User: The target is the sulfur relay (sulfurtransferase) complex component TusC from Succinivibrio.

Target sequence: MILIVISTSPLKSGVYIQGIEAALNIAESESESVTVFLDSEFSLSVNEETKGDEHVKRLKQLFLLDIDVYSDRPLCLDNISCLSRKELQKNADKEVVF

Starting nanobody, numbered sequentially: EVQLVESGGGLVQPGGSLRLSCAASGVTFSTAVPGWFRQAPGKGREFVATHYEKGDSYRTNYADSVKGRFTISRDNAGNSVYLQMNSLRAEDTAVYYCLFFQRNYYSPEGSYDYWGQGTQVTVSS

Here is the predicted structure of the unmutated complex.
């Protein structure tokens, strides 16, 4: 399993888009599995005030390819559970941070 | 011009069934990822179902709240996607939107979601 961590603020840069795209590419591959973890400035940017913003719309694209998504904190999205990064790392063959 | 036309919504009693349809034009249907979202009053749009490609196979995924009750299917020849909804509950009341996610593998920022106008589903006892 490949763990994609998305940490950067969507208000400061488009780097989070590269993380989402990497997860989508892995999910479409036959041989690889992927899990996404949201933390830091990115997870802080997902709340009731931003739920209609571009970064949340792009985040929801992960559900279209059946990608498991976890967060360091409770979010206003029904399909994302809290889990620690340490727990996810136990099953990760590789971790890539965005 | 991409056009998505949803149909099949309506009023139904709890435990009933509906079948939603979404006809697409102006898009290369075989390379798009079709799906369904819904929006209940006062809430944001919620993922419902997807029919996506992994390797050489189509696969499906569902929100936990609809697993076992809803079935997504596609007809590439007819450029259509469907949502069969069984064992409907009051909490399924929402506007249902079909969408087509077209990825741009050369420019990720250029990937687009095309959305229909929505069809109302009301489950009322």
């Amino acid at each position: 399993m490949i763990l994609i961590v998305i940490s950067t603020s969507p208000l400061k840069s488009g780097v989070y888009i590269q993380g989402i795209e990497a997860a989508l590419n892995i999910a479409e591959s036959e041989s690889e599995s992927v899990t996404v973890f949201l933390d830091s400035e990115f997870s802080l940017s997902v709340n009731e005030e931003t739920k209609g913003d571009e970064h949340v719309k792009r985040l929801k694209q992960l559900f279209l390819l059946d990608i498991d998504v976890y967060s360091d904190r409770p979010l206003c999205l029904d399909n994302i559970s809290c889990l620690s990064r340490k727990e996810l790392q136990k099953n990760a063959d590789k971790e890539v941070v965005f | 011009e991409v056009q998505l036309v949803e149909s099949g919504g309506g009023l139904v009693q709890p435990g009933g069934s509906l079948r939603l349809s979404c006809a697409a034009s102006g898009v290369t249907f075989s390379t798009a990822v079709p799906g369904w979202f819904r929006q209940a009053p006062g809430k944001g749009r919620e993922f419902v179902a997807t029919h996506y490609e992994k390797g050489d196979s189509y696969r499906t995924n569902y929100a936990d709240s609809v697993k076992g009750r809803f079935t997504i299917s596609r007809d590439n020849a007819g450029n259509s996607v469907y949502l069969q909804m069984n064992s409907l509950r009051a909490e399924d009341t929402a506007v249902y939107y079909c969408l087509f996610f077209q990825r741009n593998y050369y420019s990720p920022e250029g990937s687009y979601d095309y959305w229909g106008q929505g069809t109302q589903v009301t489950v009322s006892s």

Advisor: All structures and binding effects described here are predicted, not measured.

User: Does V33S+Y105T+D113A hurt or help binding?

Advisor: It hurts, by prediction. Binder Val33 packs against target Leu65, which serine only grazes. Thr105 loses tyrosine's hydrogen bond and packing with target Glu28, while Ala113 bonds to target Gln61 only through backbone. The smaller side chains probably give up useful contact.

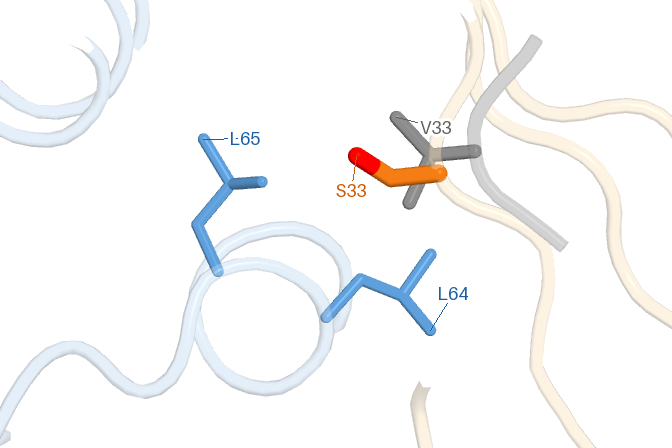
V33S near target Leu64 and Leu65, with the old side chain gray, the new one orange and target residues blue. Each close-up shows one of several predicted models, with close polar atoms joined by dashes; only those that persist from model to model count as bonds in the text.

User: Does F101Y+E109I raise, lower or preserve binding?

Advisor: It lowers predicted binding, with no reliable pose. In CDR3, Phe101 lies against target Leu24, Gln61, Leu64 and Leu65, and Glu109 against target Ile17. A hydroxyl may suit that leucine-rich patch poorly, though either change could be responsible.

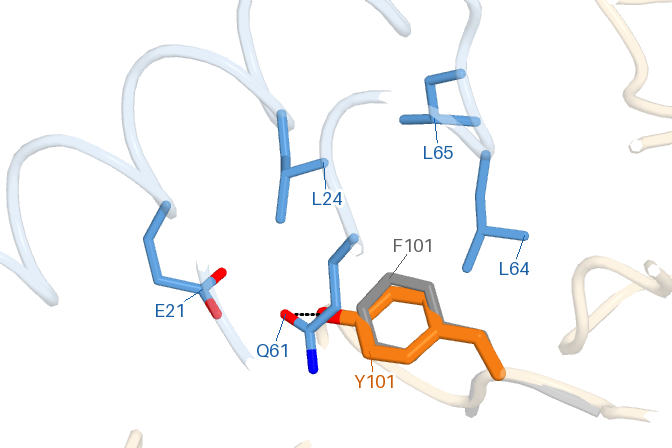
F101Y with target Leu24, Gln61, Leu64 and Leu65.

User: Is T50W+E109W worse at binding than the best design so far?

Advisor: Yes, it is predicted to be far worse, and its placement is uncertain. CDR2's Thr50 touches target Leu64 and hydrogen-bonds to its backbone. Tryptophan removes the hydroxyl, and its bulk could crowd either site.

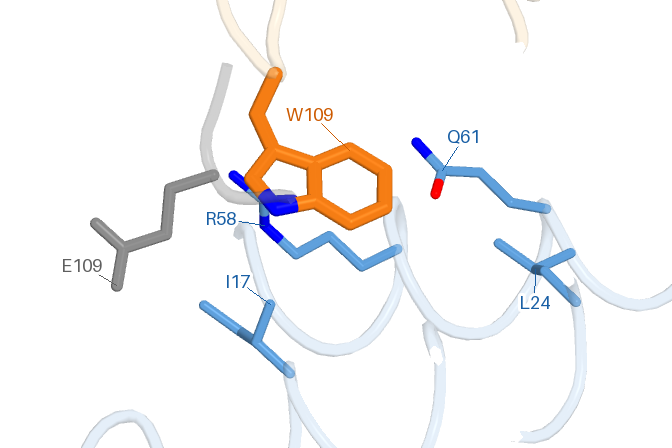
E109W laid onto the earlier pose, near target Ile17 and Arg58.

User: Would V33W+P108H strengthen the grip?

Advisor: No, the modelled grip weakens sharply, with no dependable pose. Binder Val33 and Pro108 rest against target Leu65 and Glu21 respectively. Larger rings may not fit, and losing proline may loosen CDR3.

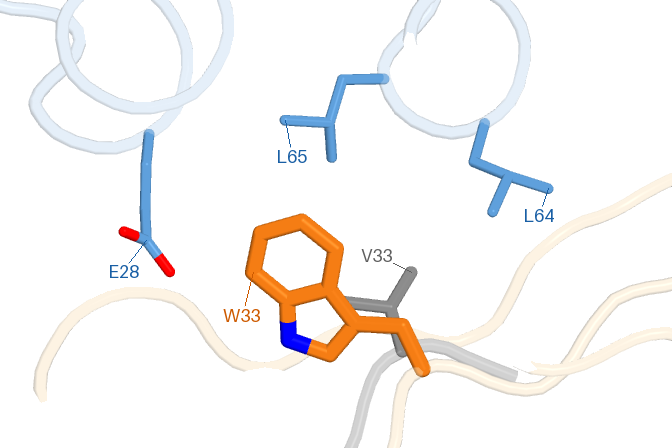
V33W beside target Glu28, Leu64 and Leu65.

User: Consider K54S+G55R+R103K. What happens to binding?

Advisor: Predicted binding falls steeply, and the pose is unresolved. Binder Lys54 hydrogen-bonds to the backbone of target Ala27, Ser29 and Glu32, and Gly55 to that of Glu28. Binder Arg103 forms salt bridges with target Glu21 and Glu28 and a hydrogen bond with Asn25. Lysine keeps the charge but probably cannot bridge so many partners.

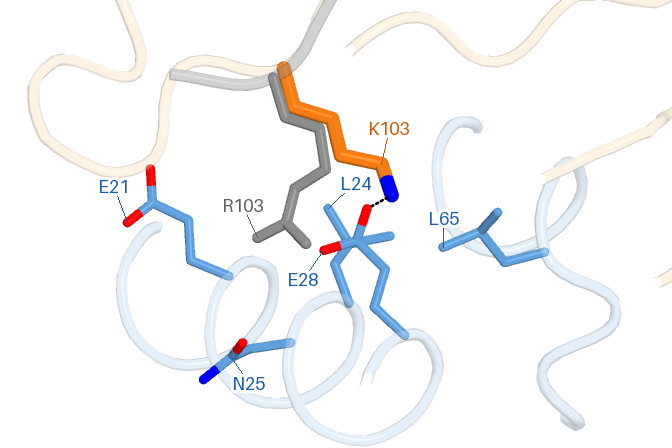
R103K with target Glu21, Asn25 and Glu28.

User: Does V33I+E109L help or hurt?

Advisor: It helps in the predictions and becomes the best design so far. Binder Ile33 keeps the packing on target Leu65. Leu109 keeps the backbone hydrogen bond to target Arg58 but no longer packs against Ile17, and two CDR2 hydrogen bonds disappear. These contacts don't explain the gain, though shedding a negative charge near target Glu21 might contribute.

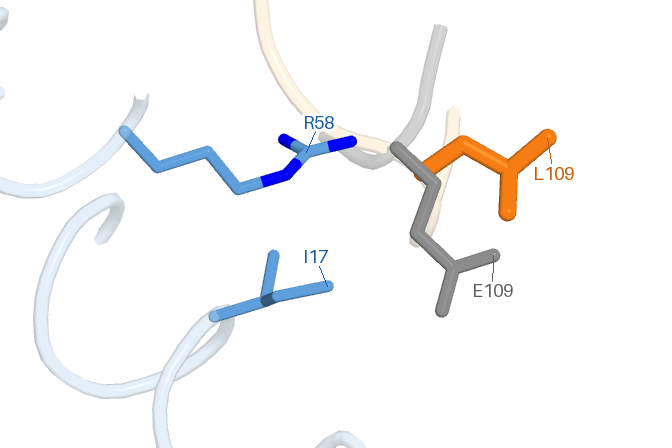
E109L near target Ile17 and Arg58.

User: Building on that, does F101L+R103N+L109V raise, lower or preserve binding?

Advisor: It greatly lowers predicted binding, leaving no trustworthy pose. All three CDR3 side chains shrink. Neutral asparagine cannot reproduce Arg103's salt bridges to target Glu21 and Glu28, a plausible but unisolated cause.

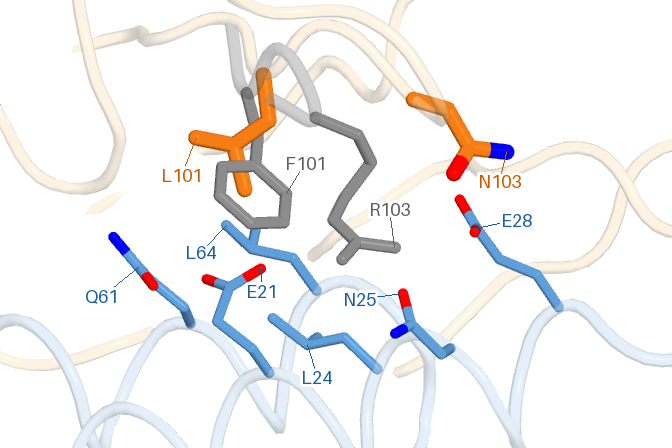
R103N and F101L laid onto the earlier pose, near target Glu21, Leu24, Glu28 and Leu64.

User: Is G35L+F101Q worse than the best design so far?

Advisor: Yes, far worse by prediction, with no settled placement. Binder Gly35 just brushes target Leu64, so there may be little room for a side chain. Gln101 also offers a polar amide where phenylalanine covers target Leu24 and Leu64.

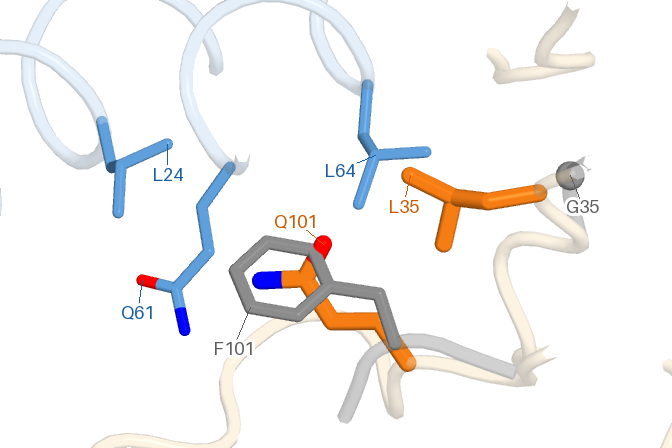
F101Q and G35L laid onto the earlier pose, near target Leu24, Gln61 and Leu64.

User: Would T50W+G110Y+S111L tighten the grip?

Advisor: No, the computed grip is much weaker and the pose unreliable. Binder Thr50 and Ser111 lose hydroxyls suited to bonding with target Leu64's backbone and Glu21, respectively. Tyrosine also adds bulk where Gly110 skims target Ile17, Glu21 and Arg58.

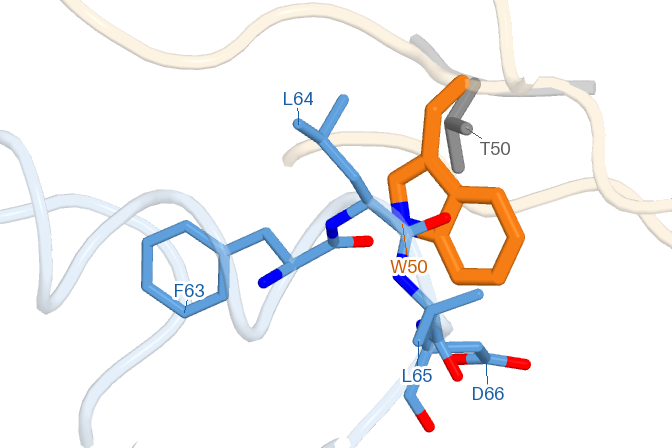
T50W laid onto the earlier pose, near target Phe63, Leu64, Leu65 and Asp66.

User: Consider F101L+N104L+G110T. Which way does binding move?

Advisor: Down, in the predictions. Binder Leu101 still meets target Gln61 and Leu64 but loses Leu24, and the light contacts at 104 and 110 fade. Binder Leu109 and Ser111 lose backbone hydrogen bonds to target Arg58 and Glu21. Despite gains elsewhere, CDR3 seems less well seated.

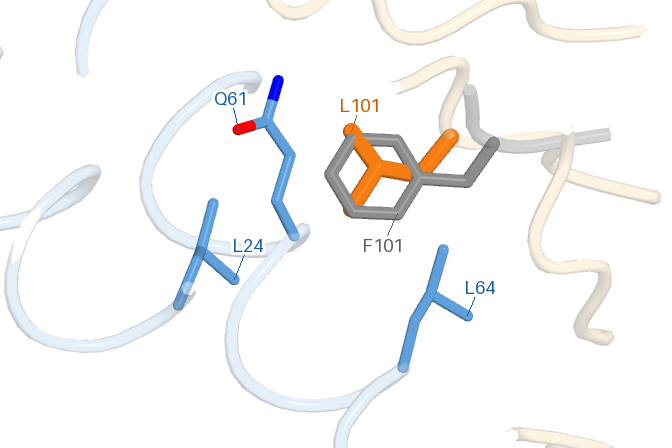
F101L with target Leu24, Gln61 and Leu64.

User: Does Y105F+G110Y hurt or help?

Advisor: It is predicted to hurt badly. Without its hydroxyl, binder residue 105 loses the hydrogen bond and packing with target Glu28, while Tyr110 only grazes target Gln61. Binder Tyr52 and Lys54 lose hydrogen bonds too, and new framework contacts with target Asp78 suggest the nanobody shifts.

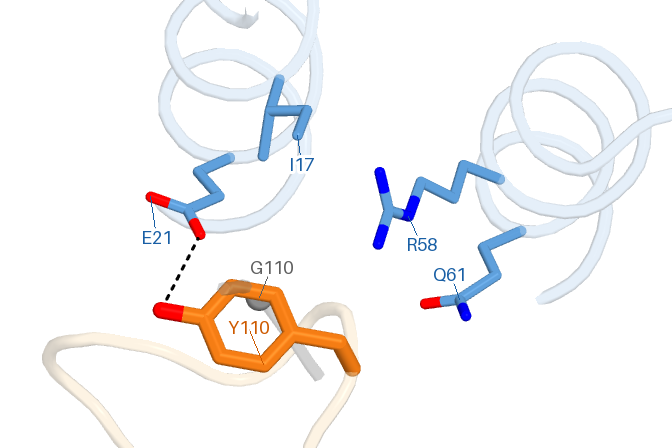
G110Y near target Ile17, Glu21, Arg58 and Gln61.

User: Does F101T+S111R raise, lower or preserve binding?

Advisor: It lowers expected binding sharply, with no credible pose. Threonine is probably too short to cover the target leucines as Phe101 does. Arginine complements target Glu21 in charge but may be too large where Ser111 bonds to it.

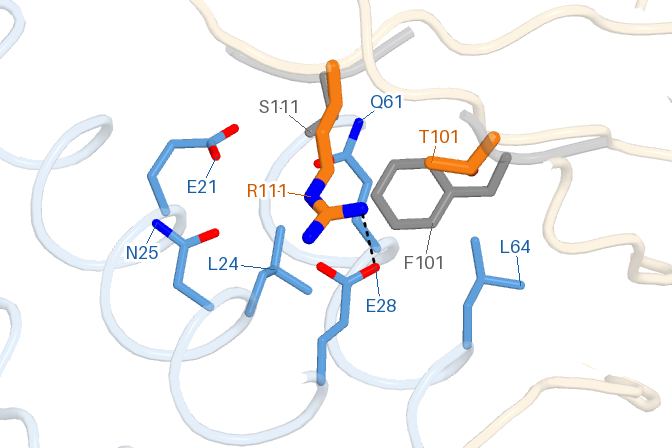
S111R and F101T near target Glu21, Leu24, Gln61 and Leu64.

User: Is G35F+Y52I+L109M worse than the best design so far?

Advisor: Yes, predicted binding is far worse and the placement uncertain. Binder Tyr52 lies against target Leu65 and Asp66, making a hydrogen bond to Asp66 that isoleucine's side chain cannot. Phe35 may crowd target Leu64. Met109 could in principle keep the backbone bond to target Arg58.

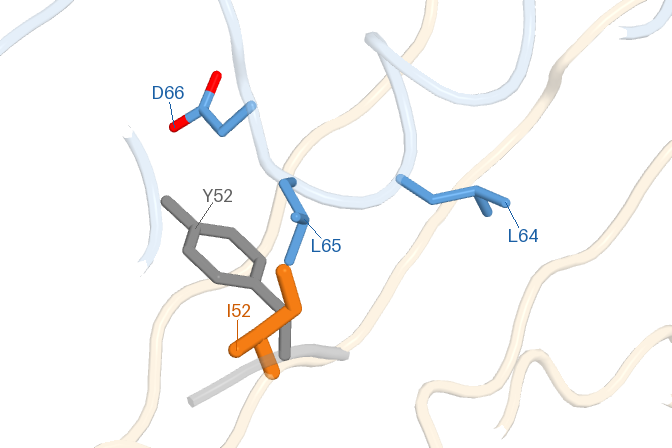
Y52I laid onto the earlier pose, near target Leu64, Leu65 and Asp66.

User: Would G55L+F101R strengthen the grip?

Advisor: No, the modelled grip weakens greatly, without a dependable pose. Arg101 brings charge to the target's leucine patch. Leucine may also strain the CDR2 loop where Gly55 passes target Glu30.

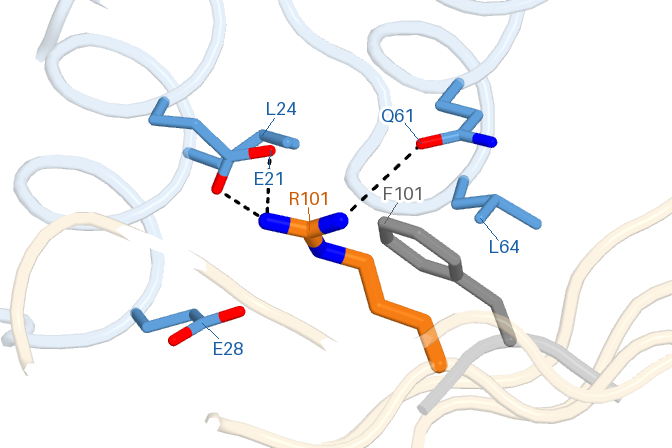
F101R with target Glu21, Leu24, Gln61 and Leu64.

User: Consider I33Y+T50Y+D113Q. What does it do to binding?

Advisor: Predicted binding drops steeply, and no clear pose emerges. Binder Ile33 and Thr50 sit against target Leu65 and Leu64, where two tyrosines may be too bulky. Asp113 has only a faint contact with target Gln61 to lose.

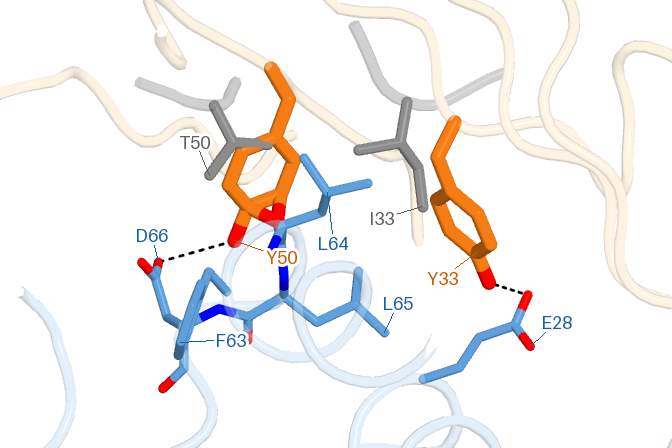
T50Y and I33Y near target Phe63, Leu64, Leu65 and Asp66.

User: Does T28N+E53R+F101M hurt or help?

Advisor: It helps, by prediction, and becomes the best design so far. Binder Met101 keeps phenylalanine's contacts with target Leu24, Gln61 and Leu64. Binder residue 28 makes no lasting contact before or after, while Arg53 newly brushes target Ala27, Glu28 and Leu65. The lost CDR2 hydrogen bonds return, and binder Ser111 gains a backbone bond to target Gln61. Methionine's flexibility and the charge reversal near an acidic surface may both contribute, but neither is isolated.

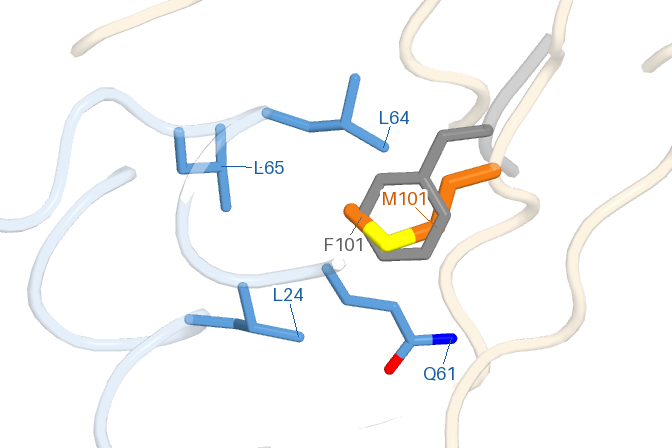
F101M with target Leu24, Gln61, Leu64 and Leu65.

User: Which design is best overall?

Advisor: The one carrying T28N+V33I+E53R+F101M+E109L, with a confidently modelled interface and far better predicted binding than the start.

Its sequence: EVQLVESGGGLVQPGGSLRLSCAASGVNFSTAIPGWFRQAPGKGREFVATHYRKGDSYRTNYADSVKGRFTISRDNAGNSVYLQMNSLRAEDTAVYYCLFMQRNYYSPLGSYDYWGQGTQVTVSS

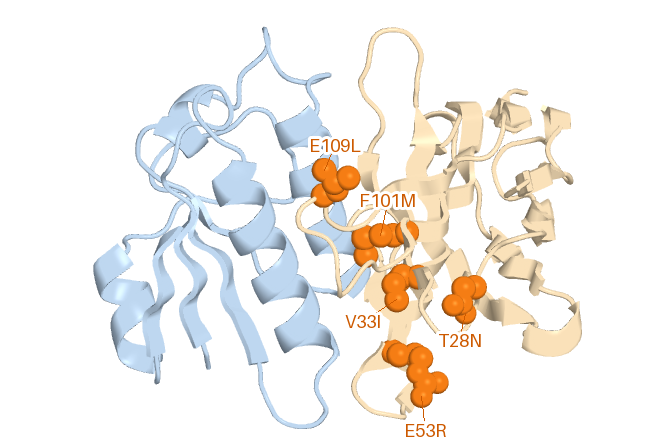
The whole final complex, with the target pale blue, the binder pale orange and side chains that differ from the start as orange spheres.

User: What does this target want from a binder?

Advisor: The predictions favor nonpolar cover for the target's helical Leu24, Leu64 and Leu65, supplied by binder Ile33, Phe37, Leu99 and Met101. They favor positive charge and hydrogen-bond donors around it: binder Arg103 between target Glu21 and Glu28, Tyr105 at Glu28, Ser111 at Glu21, Tyr52 at Asp66, and Thr50 and Lys54 against target backbone. Binder residue 109 bonds to target Arg58 through backbone, and leucine is the best-supported side chain there.

They disfavor large aromatics at binder positions 33 and 50, polar or charged side chains at 101, replacing the glycines at 35, 55 and 110, and losing Arg103 or Tyr105. Every step combines changes, so these preferences are inferred from groups.